A tyrosine on one of the target's helices lay within the binding site, beside a proline and about a turn away from both a glutamate and a lysine. The target was a PadR family transcriptional regulator from Bacillales, and the binder a 64-residue miniprotein. All structures and binding effects here were computed, and none was tested by experiment.

Target sequence: MDKEMMKGSIDLLILALLAQEDMYGYDIAKRIKKESNHLYKMSEGTLYPALKRLEGKGYLVSYWQETKAGKKRKYYSLTENGKELYKQKVEEWQKVNALVVRVTTRGRLLV

Starting binder: MRELIRRQLRRMRERLRARGYPVPDDDDEDDIREATGDVIEQGDEELAEWLRINLEIVEELQRQ

Structure prediction before any mutation:
Amino acid sequence: MDKEMMKGSIDLLILALLAQEDMYGYDIAKRIKKESNHLYKMSEGTLYPALKRLEGKGYLVSYWQETKAGKKRKYYSLTENGKELYKQKVEEWQKVNALVVRVTTRGRLLV
Amino acid sequence: MRELIRRQLRRMRERLRARGYPVPDDDDEDDIREATGDVIEQGDEELAEWLRINLEIVEELQRQ
């Protein structure tokens, strides 16, 4: 997996998962690994600075909650600004993807 | 192999506690990984790198 390409998508991946449900920090990394068919493992050194940065900018809030096992863990939730950022990043990604598809499959639109 | 993983988790838990990071007394790998986040946030680079290496050892043992 190209790490420079993934670096540009780190925020989008975190936001997309938290748009589905609140999660604690390391659970986010586990979910990304699973969704990538184990092709991408987000390290703690990538994950936690990204969470701190997004929270510091007001896109996430954190809170303590007990897991089913009775342990307290720090969960993250999207703010309204975080939901807006998620939507913006999806739209930007879709525009890039559409351009790539159009350029790489131009001839197929005539079939 | 489960015993080796528990031993590695205990080593990491003990080192984290020695540096003042609270970690529950159990075999839950997620507790170590969450505490690693705290270590990184505090800028404790030596401990963060040590934890990274030892967590890789745990992952390798889990694949066997």

That tyrosine, Y48, shared the site with Y24, Y26, E44, P49 and a run of basic residues: K30, K41, K52 and, on a strand, K71, K72 and R73. The binder met them mainly with an acidic loop and its second helix. Each trial mutated the best design so far, the incumbent, and was judged against it.

## Trial 1: Proline at 31

D31->P was predicted to diminish binding. The aspartate, in helix 2, had formed salt bridges with target K71 and R73, and the variant could not be placed reliably. Proline removed that charge and may also have strained the helix.

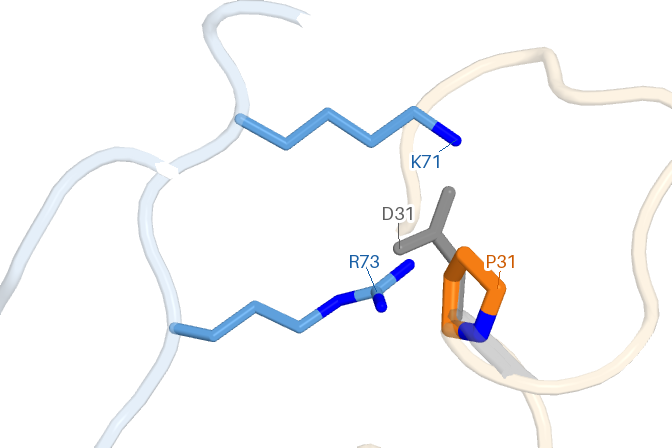
D31->P overlaid on the earlier pose, with the old side chain gray, the new one orange and target K71 and R73 blue. Only one of the repeated predictions is pictured each time, with dashes for its possible hydrogen bonds; some don't hold up in repeat predictions, and the text doesn't count them.

## Trial 2: Positions 33 and 34

R33->Y/E34->K sharply diminished predicted binding and left no trustworthy pose. Binder R33 had paired with target E44 and both packed against and hydrogen-bonded to Y26, while binder E34 had hydrogen-bonded to target Y48 and the Y26 backbone. Either loss could have been responsible.

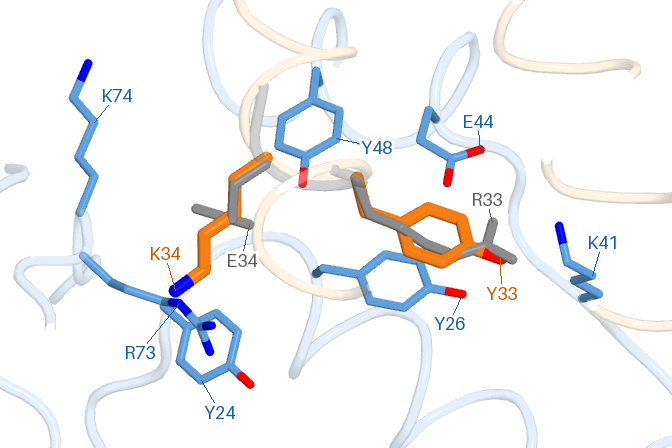
R33->Y/E34->K overlaid on the earlier pose, near target Y24, Y26, E44 and Y48.

## Trial 3: Asparagine at 41

E41->N was predicted to boost binding greatly, and became the incumbent. The glutamate had rested against target K52 without forming a salt bridge, whereas the asparagine touched both K52 and Y48. Binder E34 also came to lie against Y48, though binder D31 lost its bridge to target K71. A shorter, neutral side chain apparently let the helix settle against the tyrosine.

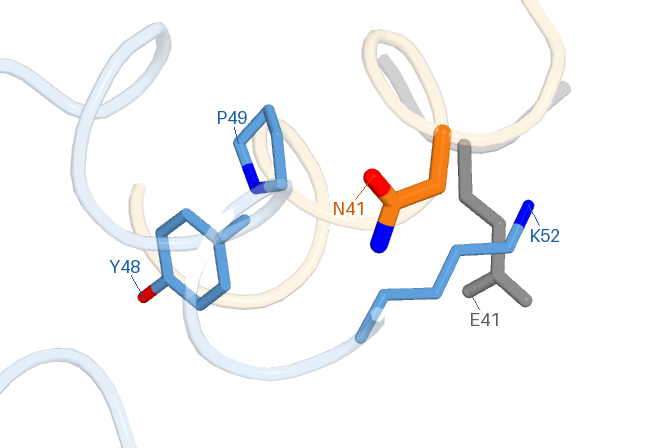
E41->N beside target Y48, P49 and K52.

## Trial 4: Aspartate at 34

E34->D boosted predicted binding and was carried forward. The aspartate gave up packing against target Y24, G25 and Y48 but kept the hydrogen bonds to Y48 and the Y26 backbone, and its own backbone now bonded to Y48. Binder D30 gained packing against target Y26 and K30, suggesting that one methylene fewer drew the helix closer.

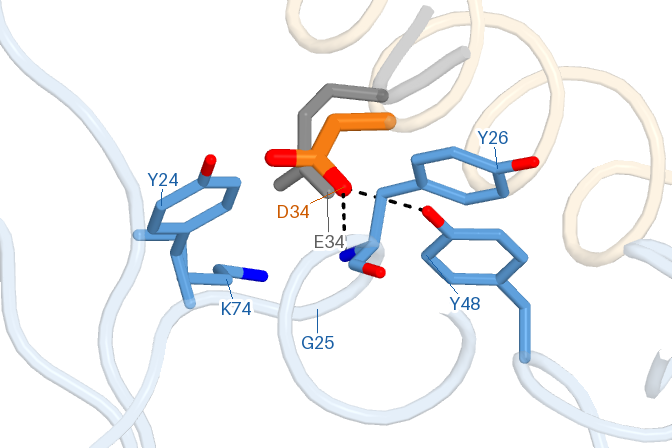
E34->D with target Y24, G25, Y26 and Y48.

## Trial 5: Leucine at 34

With D34->L, binding was predicted to diminish steeply. The binder adopted a different pose, with the leucine against target Y26, A29 and E44. Although similar to aspartate in shape, leucine could not make its side-chain hydrogen bonds, which had probably set the helix's position.

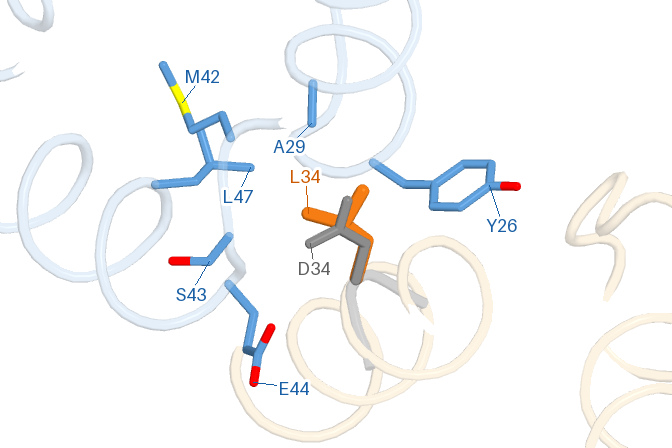
D34->L with the two binders superimposed, near target Y26, A29 and E44.

## Trial 6: Glycines at 26 and 34

A large loss of binding was predicted for D26->G/D34->G, whose placement was uncertain. The pair removed the loop's salt bridge to target K71 and the carboxylate that bonded to target Y26 and Y48. Glycine may also have loosened helix 2, but these effects could not be separated.

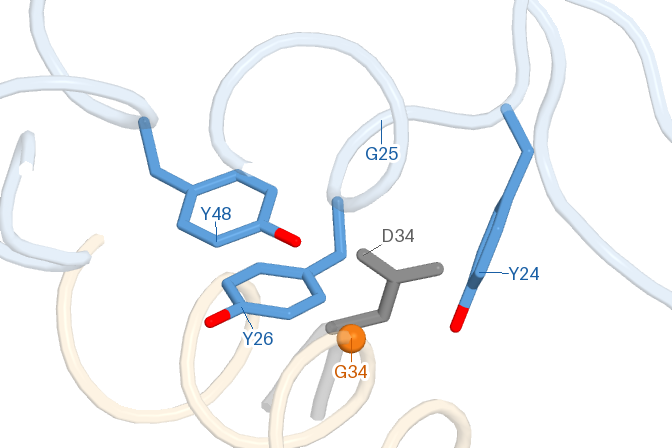
D34->G beside target Y24, G25, Y26 and Y48.

## Trial 7: Positions 28 and 31

D28->S/D31->F was predicted to boost binding, and both mutations joined the incumbent. Each aspartate had bridged to target R73. The serine made no lasting contact, but the phenylalanine lay against target K71 and R73, and the backbone of binder D25 gained a hydrogen bond to K71. Aromatic rings can pack well along lysine and arginine, a plausible explanation, although neither mutation was tried alone.

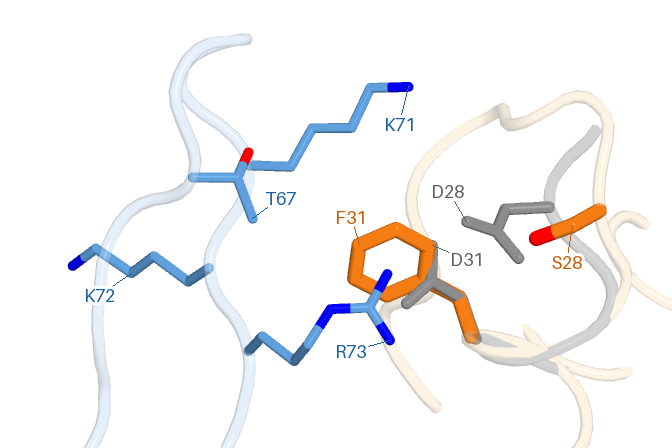
D28->S/D31->F with target T67, K71, K72 and R73.

## Trial 8: Positions 34 and 40

Modeled binding diminished markedly with D34->E/I40->V, and no convincing complex emerged. Binder D34 had bonded to target Y26 and Y48, and binder I40 had packed against target E44 and P49. Glutamate had already fared less well at 34, and the smaller valine may have added to the cost.

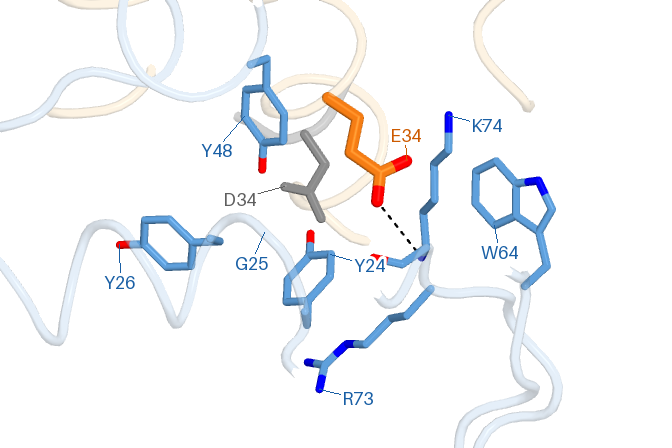
D34->E near target Y24, G25, Y26 and Y48.

## Trial 9: Aspartate at 37

G37->D was predicted to diminish binding severely. The glycine had only grazed target Y48, and the variant had no dependable pose. There was probably little room for a side chain here, particularly an acidic one near target E44.

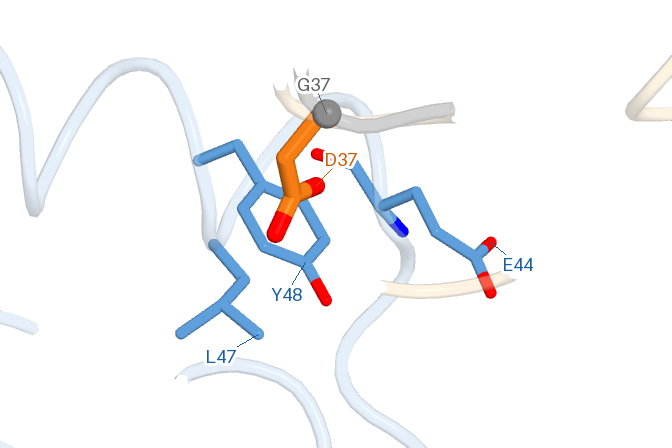
G37->D overlaid on the earlier pose, with target E44, L47 and Y48.

## Trial 10: Positions 25 and 59

D25->Q/E59->K greatly diminished predicted binding, leaving the docking uncertain. Binder D25 had bonded through its backbone to target K71, and E59, in binder helix 3, had formed a salt bridge with target K41. Setting lysine against lysine was the more obvious suspect, but the loop mutation could not be excluded.

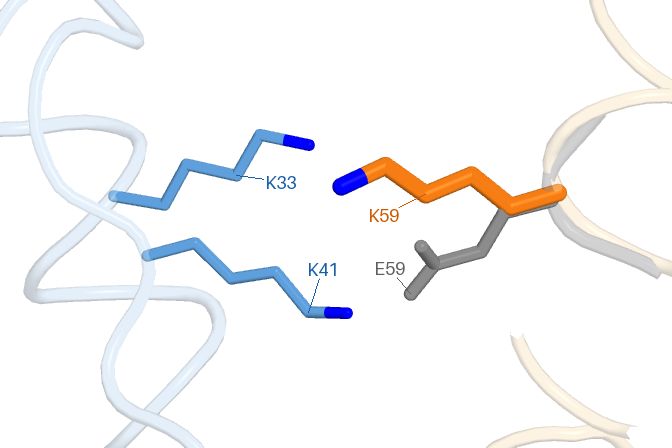
E59->K overlaid on the earlier pose, near target K33 and K41.

## Trial 11: Tyrosine at 33

On its own, R33->Y was predicted to diminish binding strongly, with no reliable pose. The arginine had engaged target Y26 and E44 together, despite the like charge of target K41 nearby. Tyrosine could in principle pack and donate a hydrogen bond, but could not replace the salt bridge.

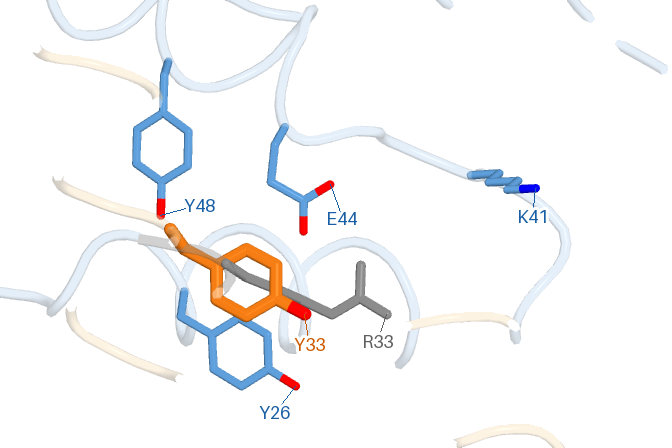
R33->Y among target Y26, K41, E44 and Y48.

## Trial 12: Phenylalanine at 33

For R33->F, the prediction was greatly diminished binding, again without a settled pose. This ring offered neither the arginine's hydrogen bond to target Y26 nor its charge for E44. Taken with the tyrosine, it suggested that a flat packing surface was not enough here.

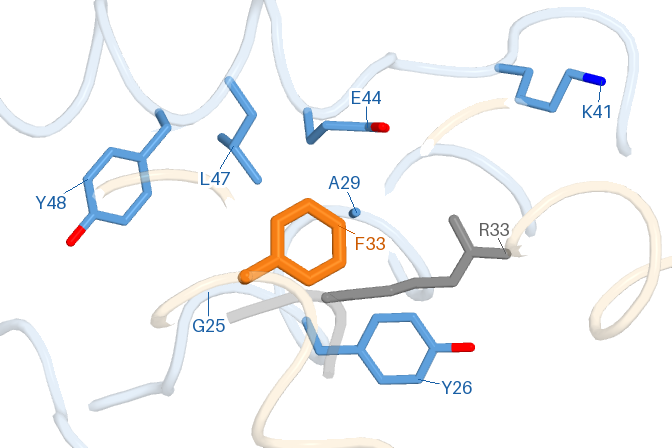
R33->F near target Y26, K41, E44 and Y48.

## Trial 13: Positions 33 and 41

R33->E/N41->Y diminished computed binding by a wide margin and gave no credible complex. Glutamate presumably repelled target E44, the arginine's former partner. The tyrosine replaced an asparagine fitted against target Y48 and K52, but its share of the loss was unknown.

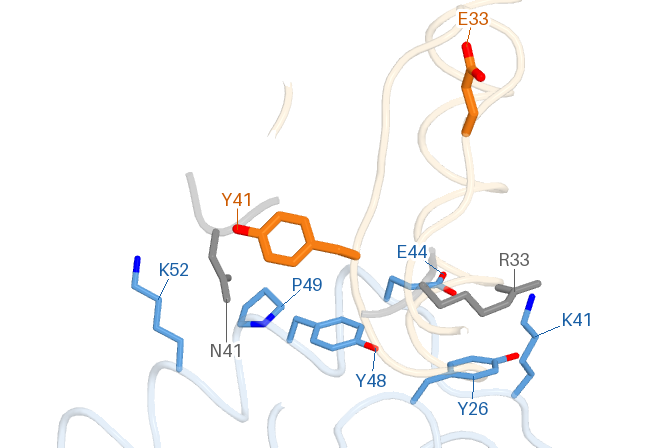
R33->E/N41->Y overlaid on the earlier pose, with target Y26, E44, Y48 and K52.

## Trial 14: Glutamate at 41

The reversion N41->E was predicted to diminish binding. Glutamate gained a salt bridge with target K52, but lost the asparagine's packing against Y48 and its hydrogen bond to that residue's backbone. Binder I40 also came away from target P49. The new charge pair seemingly did not repay the poorer fit.

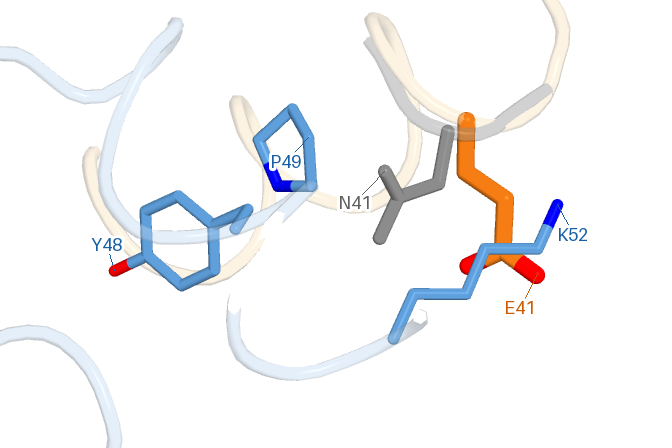
N41->E beside target Y48, P49 and K52.

## Trial 15: Serine at 29

Predicted binding diminished sharply with E29->S. Neither residue made a persistent target contact, and the only contact lost was the packing of binder N41 against target Y48. That hardly explained so large an effect, though serine may have destabilized helix 2.

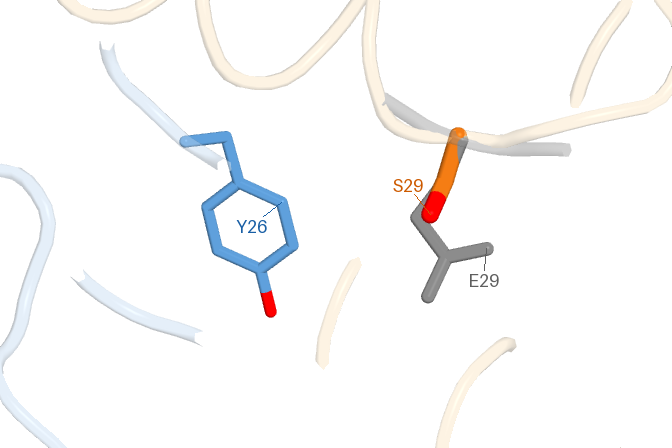
E29->S with target Y26.

## Trial 16: Isoleucine at 41

N41->I was predicted to leave binding about unchanged, so the asparagine stayed. Isoleucine packed against target P49 and K52, in place of the asparagine's packing and hydrogen bonds at Y48 and K52. Nonpolar contact apparently made up for those bonds.

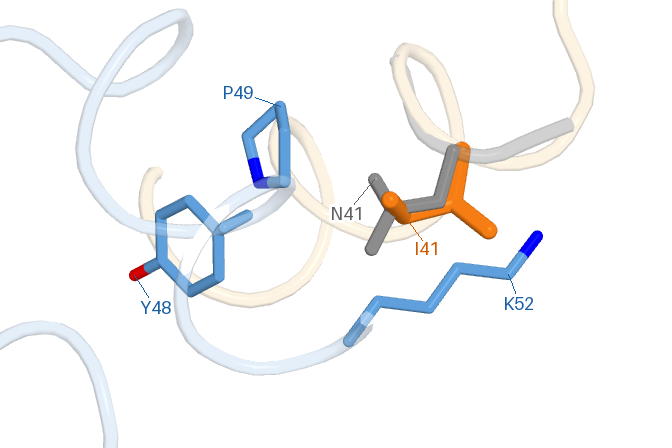
N41->I with target Y48, P49 and K52.

## Trial 17: Valine at 25

D25->V diminished predicted binding. The backbone hydrogen bond to target K71 disappeared, and valine merely brushed that lysine. Binder P24, D26 and F31 lost their K71 contacts too, while binder D26 and S28 picked up target R73 and D26 made a new packing contact with K71. The branched side chain probably reshaped the loop.

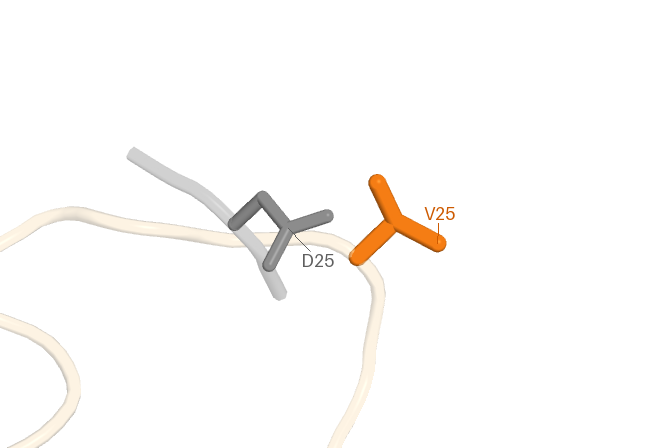
D25->V, with no target residue near enough to be drawn.

## What the target wanted

The best design came from trial 7 and carried D28->S/D31->F/E34->D/E41->N. Together these mutations were predicted to boost binding greatly over the start, with a confidently modeled interface.

Final binder: MRELIRRQLRRMRERLRARGYPVPDDDSEDFIRDATGDVINQGDEELAEWLRINLEIVEELQRQ

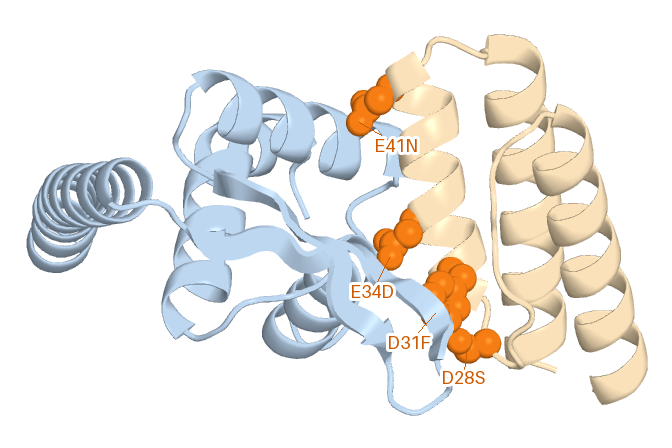
The final complex, with the target pale blue, the binder pale orange and the mutated side chains as orange spheres.

The predictions favored an interface carried by binder helix 2, lying across target Y26 and Y48. They preferred arginine at binder position 33, spanning target Y26 and E44, and aspartate at 34, accepting hydrogen bonds from target Y48 and the Y26 backbone. Glycine suited binder position 37, and a neutral asparagine or isoleucine suited 41. Phenylalanine at 31, introduced with serine at 28, did better than two aspartates beside target K71 and R73.

Further support came from binder residues 24 to 26 around target K71, D30 against target Y24, Y26 and K30, T36 and I40 against target E44, and E59 opposite target K41, though most of these were never varied alone.

The predictions argued against aromatics at binder position 33, a longer or nonpolar side chain at 34, acids at 37 or 41, proline at 31, valine at 25 and serine in place of E29. Basic as this site was, they seemed to favor a close fit over simply adding salt bridges.